The target is a phosphotyrosine protein phosphatase I domain-containing protein from Candidatus Saccharibacteria: MRILFVCEGNMMRSQMAEVFYNSLTNSSAATSAGATAETKDHISPRAIEVLDEVGIDGRNLRPKQATPAMVEQADRVVYFPSDFMPDYVKDSPKAELWDVVDPHYHREQGMDLVRTVRDDIRHKVAVLVSKT

The starting binder is a nanobody: AVQLQASGGGFVQPGGSLRLSCAASGFTFEIIIMGWFRQAPGKEREFVSSIVWEDGDINYADSVKGRFTISRDNSKNTVYLQMNSLRAEDTATYYCAKHEVSRGLILKRYWGQGTQVTVSS

Predicted starting complex, target first:
């Protein structure tokens, strides 16, 4: 079963979901993308920091732009809130919304929010994996 | 060792009710998900219901929504499955499962011995 996680920038939320899913399943069945991903050579440093805390090295993870082909190739799609989320993601019959806040828009809450988001996503991924 | 003891199966007529229970141990992990699965002869095991131990988040398979209710009693380390409006297609061996997820993202799965549920007129 192939799963696609999509957030706004593919800098934090969808990247964490991908690595948690693949770690818990010991597989490469998950991938991730961003609605408005830019051509950057690394993910958020804050994401790298909180992944280090749970034993995952995120330094080789890279943002990827979401495409209709990615949605077509996936068996399931999970997306996170964003005003820029394309209709081909939101309207897909494979898609499910995970209502997890984007820490980028709440920087005043610091790393505590980033850790809360990490733990929320880990929890949601654990529930998803537990159903199989 | 994690111990899971499922009970409460039996024979029941269509439309009847049964309540399954599963007592478990080892509730010191960061994420614990208790679940019910079932397997009919010649079919693959399928998900029925789950509950996250810490926050009570509940999930059901579509085939049982509105008829089955999962619940927990923290003081007894026990999960329950109330099965109402039983149908012939609910006939299966029902298994309790425990999923433990550690900080290091290690998943351990434990299965109890099954309890038979038979729905027949």
């Amino acid at each position: 079963m192939r799963i696609l996680f999509v957030c706004e920038g593919n800098m934090m939320r969808s990247q964490m979901a991908e690595v948690f899913y693949n770690s818990l399943t010991n597989s490469s069945a998950a991938t991730s993308a961003g609605a408005t991903a830019e051509t950057k050579d690394h993910i958020s440093p804050r994401a790298i920091e909180v992944l280090d805390e749970v034993g995952i090295d995120g330094r080789n993870l890279r943002p990827k732009q979401a495409t209709p082909a990615m949605v077509e190739q996936a068996d399931r799609v999970v997306y996170f809130p964003s005003d820029f989320m394309p209709d081909y993601v939101k309207d897909s019959p494979k898609a499910e919304l995970w209502d997890v806040v984007d820490p980028h828009y709440h920087r005043e809450q610091g790393m505590d929010l980033v850790r809360t988001v990490r733990d929320d996503i880990r929890h949601k991924v654990a529930v998803l994996v537990s159903k199989t | 060792a994690v111990q899971l003891q499922a009970s409460g199966g039996g024979f029941v007529q269509p439309g009847g009710s049964l309540r399954l229970s599963c007592a478990a141990s080892g509730f010191t992990f960061e994420i614990i998900i208790m679940g019910w699965f079932r397997q009919a002869p010649g079919k693959e095991r399928e998900f029925v219901s789950s509950i996250v131990w810490e926050d009570g988040d509940i999930n059901y398979a579509d085939s049982v929504k509105g008829r089955f209710t999962i619940s927990r009693d923290n003081s007894k380390n026990t999960v329950y499955l109330q099965m109402n409006s039983l149908r012939a297609e609910d006939t299966a061996t029902y298994y309790c499962a425990k999923h433990e997820v550690s900080r290091g993202l290690i998943l351990k799965r434990y299965w109890g011995q099954g309890t038979q549920v038979t729905v027949s007129s």

The site is mostly helical. The nanobody's CDR1 loop lies along target Arg122 to Ser130, its framework meets target Lys131, and CDR3 reaches a largely hydrophobic patch around target Phe20, Leu24 and Ile56. Numbering is sequential along each chain, and residues belong to the binder unless marked as the target's.

All structures and binding changes here are computed predictions, not measurements. Each mutant is made from the running best, initially the starting nanobody.

Problem: Does Ile106→Leu cost us anything in binding?

Solution: No, predicted binding holds. Either side chain at this CDR3 position only grazes target Leu24, which probably explains the tolerance. The replacement is not kept.

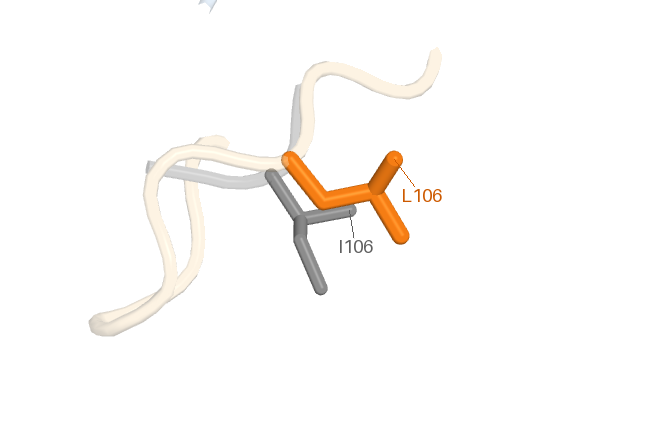
Ile106→Leu, with the old side chain gray and the new one orange; target residues, blue in other close-ups, are too distant to appear. Dashes in these pictures mark polar contacts in a single prediction; the text goes by what most predictions agree on, which may be fewer bonds.

Problem: Does Ile31→Glu undermine what the running best does well?

Solution: Yes, predicted binding weakens. In CDR1, Ile31 rests against target Arg122, His123 and Ala126. Glutamate trades that packing for a hydrogen bond to the histidine, apparently a poor exchange, and neighboring Glu30 loses its salt bridge to target Arg122.

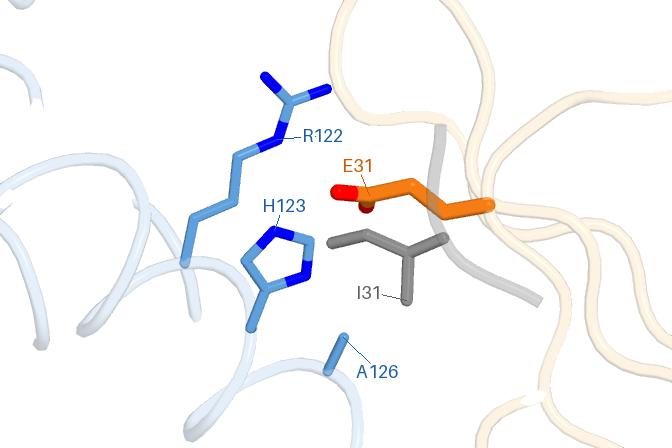
Ile31→Glu beside target Arg122, His123 and Ala126.

Problem: Judge the Ile33→Leu mutant: does binding drop?

Solution: Yes, it is predicted to drop sharply. Ile33, in CDR1, fits against target Ala126, Val127 and Ser130, whereas the mutant cannot be placed reliably. Leucine is similarly greasy but branches farther from the backbone, so shape seems to matter here.

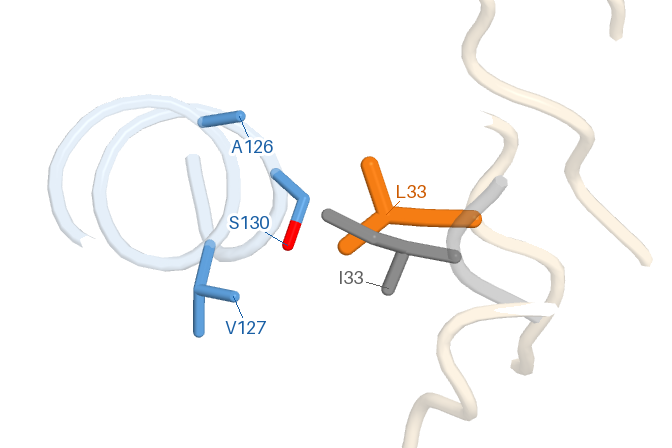
Ile33→Leu with target Ala126, Val127 and Ser130.

Problem: Do Val101→Met + Leu107→Met raise binding?

Solution: They don't; predicted binding is flat. In CDR3, Met101 keeps target Leu24 and adds target Ala126. Position 107 goes from glancing contacts to packing against target Leu24 and Ser130, with a backbone hydrogen bond to the former. Arg103 loses its hydrogen bond to target Glu53, perhaps offsetting these gains. Neither replacement is kept.

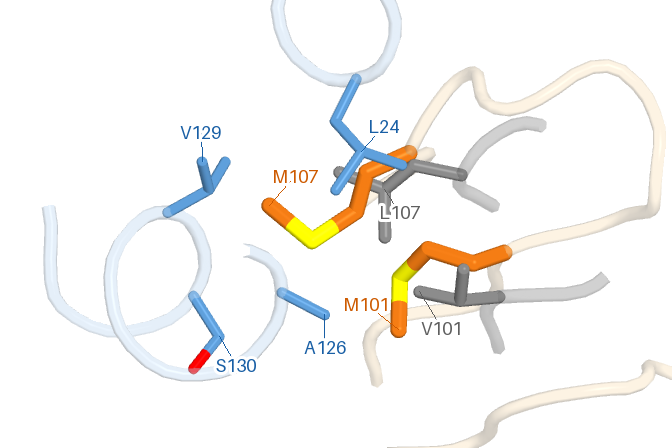
Val101→Met + Leu107→Met with target Leu24, Ala126, Val129 and Ser130.

Problem: Do Glu30→Asp + Asn59→Val + Val101→Trp + Arg109→Gln cost us any binding?

Solution: Yes, the predicted loss is large, and no dependable arrangement emerges. Valine cannot reproduce Asn59's side-chain hydrogen bond to target Lys131, tryptophan may crowd target Leu24, and glutamine may fall short of the target backbone that Arg109 reaches. No single replacement can be blamed.

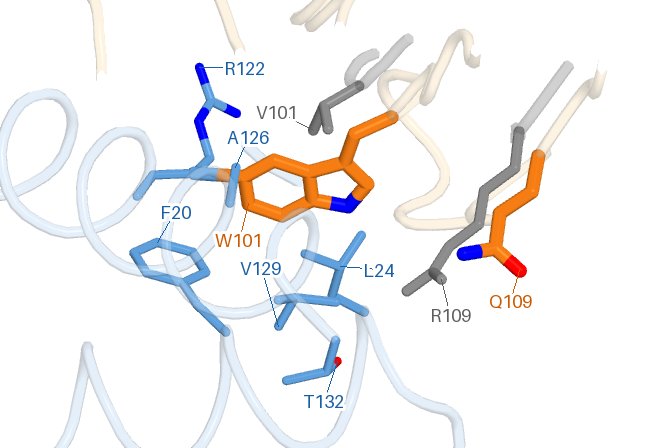
Val101→Trp + Arg109→Gln amid target residues including Leu24, Val129 and Thr132.

Problem: Does Ile31→Arg undermine the running best?

Solution: Yes, predicted binding falls steeply, leaving the binder's position uncertain. A long, positive side chain may sit badly beside target Arg122. Since glutamate also does poorly, losing isoleucine's compact nonpolar surface is a likely shared cause.

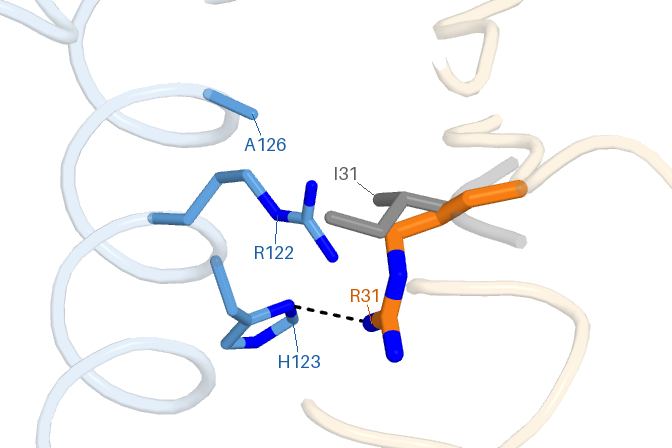
Ile31→Arg near target Arg122, His123 and Ala126.

Problem: Judge Glu30→Tyr + Val101→Thr: does binding drop?

Solution: Yes, the computed drop is large, with no trustworthy complex to inspect. Tyrosine lacks the charge for Glu30's salt bridge to target Arg122, and threonine brings a hydroxyl to a greasy contact with target Leu24. Either could be responsible.

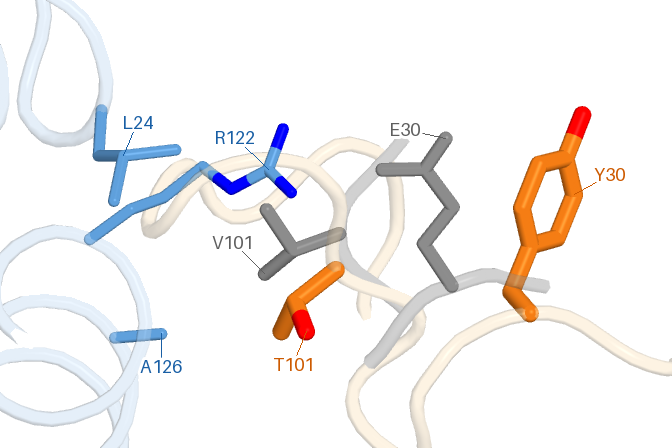
Glu30→Tyr + Val101→Thr laid onto the earlier design's pose, with target Leu24, Arg122 and Ala126.

Problem: Do Asp55→Ile + Ser102→Ala + Arg103→His + Arg109→Ser raise binding?

Solution: They don't; predicted binding is far lower, and the docking is unclear. Asp55 and Ser102 have little contact to lose, but Arg103 hydrogen-bonds to the backbone of target Glu53, and Arg109 to that of target Val129 and Thr132. Shorter side chains may not reach, though the effects cannot be separated.

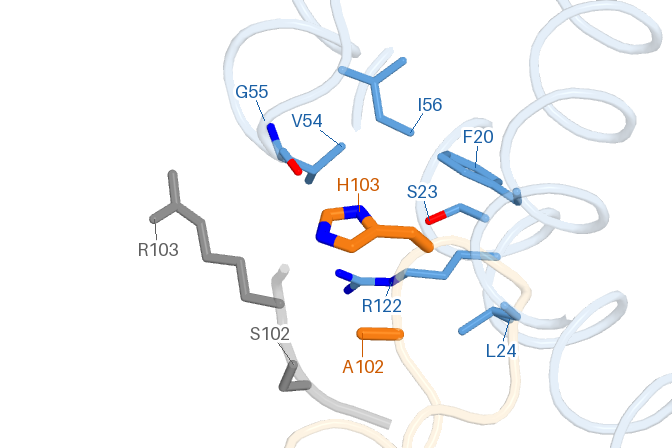
Ser102→Ala + Arg103→His laid onto the earlier design's pose, near target Val54, Gly55, Ile56 and Arg122.

Problem: Does Gly104→Phe cost us anything in binding?

Solution: No, it brings a large predicted gain. Glycine makes no lasting contact from this CDR3 position, while phenylalanine lies against target Val54. Leu105 now reaches that valine too, and Val101 reaches target Ala126. The added nonpolar packing seems to outweigh hydrogen bonds lost by His99, Arg103 and Arg109. This mutant replaces the starting nanobody as the running best.

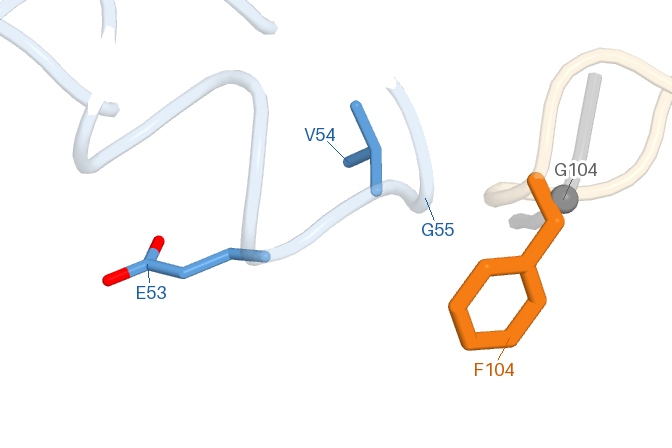
Gly104→Phe beside target Glu53, Val54 and Gly55.

Problem: Do Asp55→Asn + Ser102→Asp + Phe104→Gly + Leu105→Phe undermine the running best?

Solution: Yes, modelled binding weakens. Positions 55 and 102 remain peripheral, but Gly104 gives up target Val54. Where Leu105 nestles among target Phe20, Ser23, Leu24, Val54, Ile56 and Arg122, Phe105 only skims target Ser23 and Leu24. CDR3's loosened grip is the likely cause.

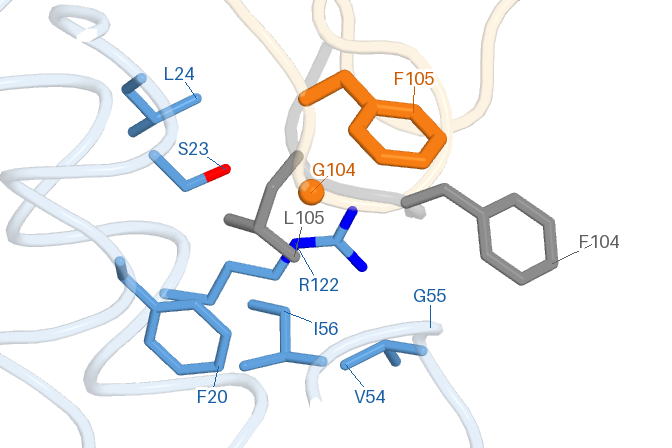
Phe104→Gly + Leu105→Phe at the target patch around Phe20, Ser23, Leu24 and Val54.

Problem: Judge Val101→Ile + Arg103→Ala + Leu105→Phe + Arg109→Lys: does binding drop?

Solution: Yes, it drops in the prediction. Ile101 and Phe105 keep their predecessors' partners. However, Ala103 loses a backbone hydrogen bond to target Arg122, and Lys109 loses arginine's bond to the backbone of target Val129. Those polar losses may explain the result, though the ring at 105 could also fit less well.

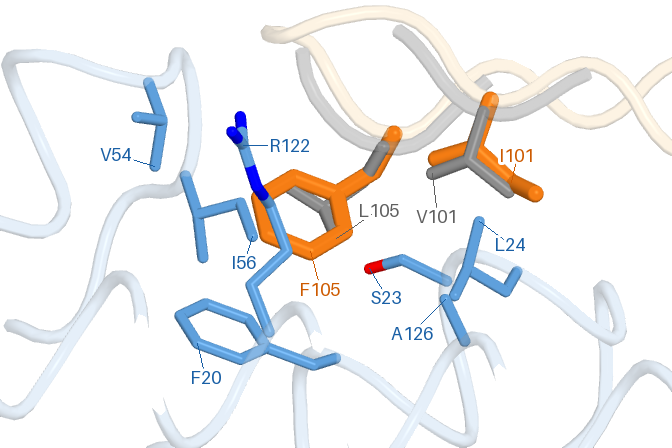
Val101→Ile + Leu105→Phe among target residues including Phe20, Leu24, Arg122 and Ala126.

Problem: Do Phe29→Ala + Glu30→Asp raise binding?

Solution: They do, according to the prediction. Position 29 in CDR1 stays off the target, and the shorter Asp30 preserves the salt bridge to target Arg122, so the contacts don't explain the gain. Both replacements join Phe104 in the running best.

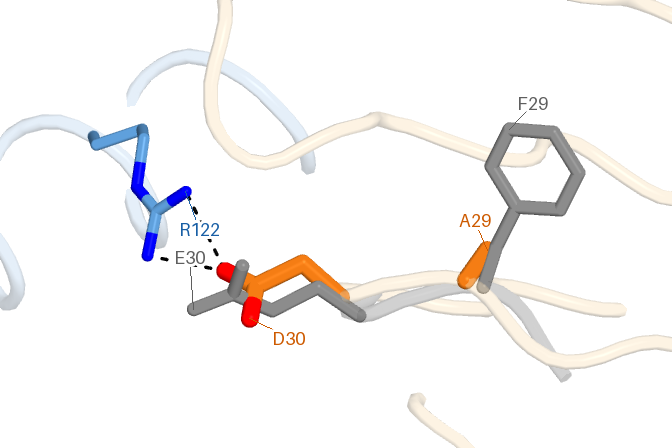
Phe29→Ala + Glu30→Asp with target Arg122.

Problem: Does Phe104→Gly cost us any binding?

Solution: Yes, predicted binding declines. Without the ring, position 104 hardly reaches target Val54, and CDR2's Asp55 loses a hydrogen bond it makes to target His123 in the running best. Phenylalanine again outperforms glycine, and it stays.

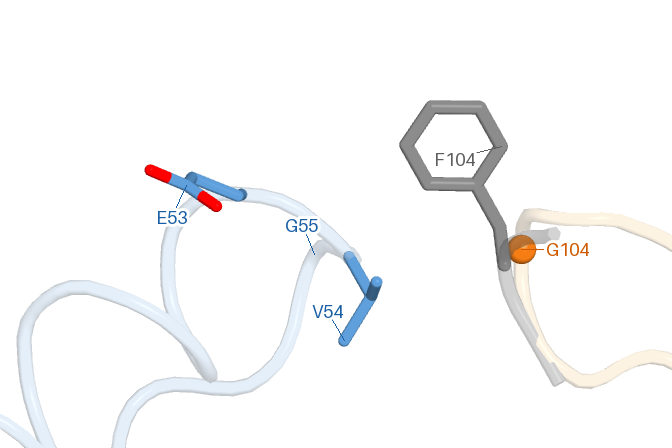
Phe104→Gly near target Glu53, Val54 and Gly55.

Problem: Do Ile31→Val + Phe104→Arg undermine the running best?

Solution: Yes, binding is expected to weaken. The smaller Val31 lets go of target Arg122 and His123 and only brushes target Ala126. Arg104 swaps firm contact with target Val54 for a light touch, forming no salt bridge with nearby target Glu53. Either loss of packing could matter.

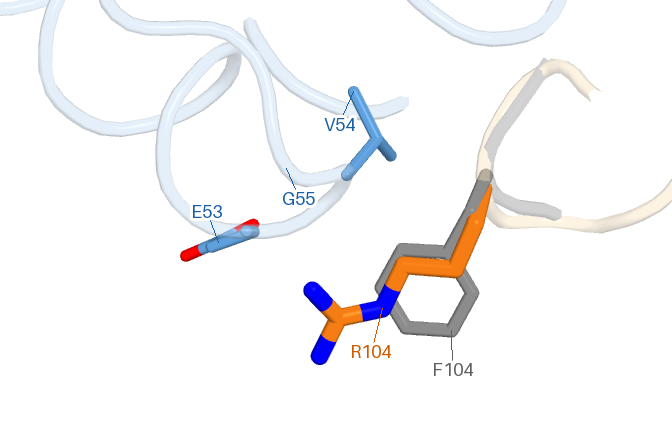
Phe104→Arg beside target Glu53, Val54 and Gly55.

Problem: Judge Asp30→Trp + Ile31→Gln + Asn59→Glu + Ser102→Asp: does binding drop?

Solution: Yes, predicted binding plunges. Trp30 leans on target Arg122 without the salt bridge, Gln31 trades packing for a hydrogen bond to target His123, and Asp102 makes no stable contact. Phe104 also slips off target Val54. In CDR2, Glu59 gains a salt bridge to target Lys131 and contact with target Val127, apparently too little to compensate.

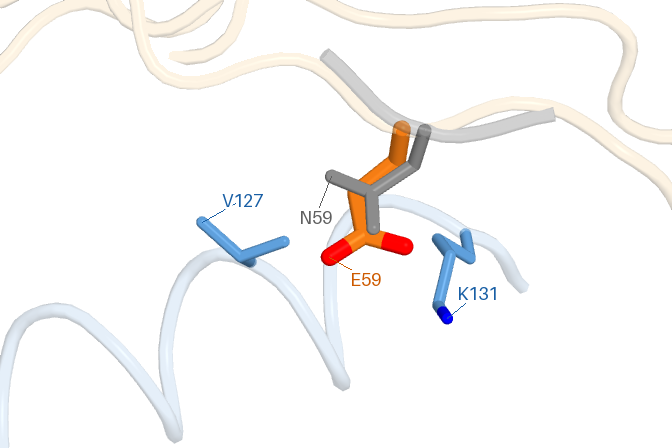
Asn59→Glu with target Val127 and Lys131.

Problem: Do Asp55→Asn + Asp57→Glu + Phe104→Asp + Leu105→Met raise binding?

Solution: They do; predicted binding improves, and all four are carried forward. Flexible Met105 keeps leucine's contacts with target Phe20, Leu24, Ile56 and Arg122 and adds a backbone hydrogen bond to target Ser23. Yet positions 104 and 105 lose their packing against target Val54, Asn55 loses the hydrogen bond to target His123, and Asn59 loses its bond to target Lys131. Position 57 stays marginal. These contacts don't account for the gain, which belongs to the combination.

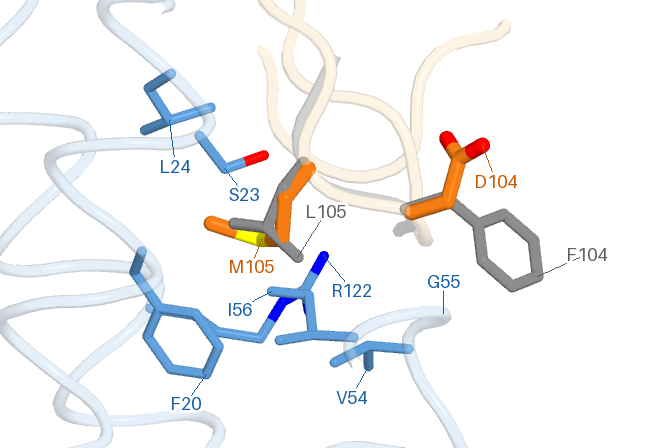
Phe104→Asp + Leu105→Met at the target patch around Phe20, Ser23, Leu24, Val54 and Ile56.

That mutant is the best overall, predicted to bind far better than the start. It carries Phe29→Ala + Glu30→Asp + Asp55→Asn + Asp57→Glu + Gly104→Asp + Leu105→Met.

Its sequence is: AVQLQASGGGFVQPGGSLRLSCAASGFTADIIIMGWFRQAPGKEREFVSSIVWENGEINYADSVKGRFTISRDNSKNTVYLQMNSLRAEDTATYYCAKHEVSRDMILKRYWGQGTQVTVSS

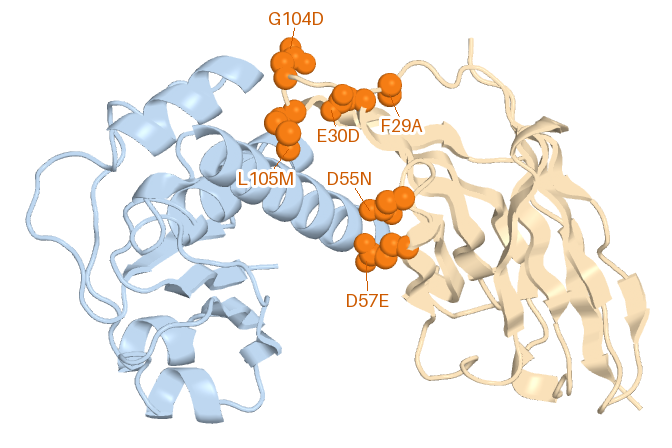
The final complex, with the target pale blue, the binder pale orange and side chains that differ from the start as orange spheres.

For this target, the predictions favor closely fitted nonpolar side chains along the helix from target Arg122 to Ser130. Ile31 and Ile33 have the clearest support, since every single replacement tried there does worse. Beside them, an acid at 30 pairs with target Arg122. Framework Phe37 and Phe47 cover target Lys131 and His99 meets target Ser130, though none of these is varied.

In CDR3, they favor leucine or methionine at 105 against target Phe20, Leu24 and Ile56, supported by nonpolar residues at 101 and 107, with Arg109 reaching the target backbone. At 104, phenylalanine beats glycine, but aspartate serves in the final combination, so a ring is not essential.

The predictions argue against a charge at 31, leucine at 33 and glycine at 104. They also lean against aromatics at 30 or 105 and against replacing Arg103 or Arg109, although that evidence comes only from combined replacements.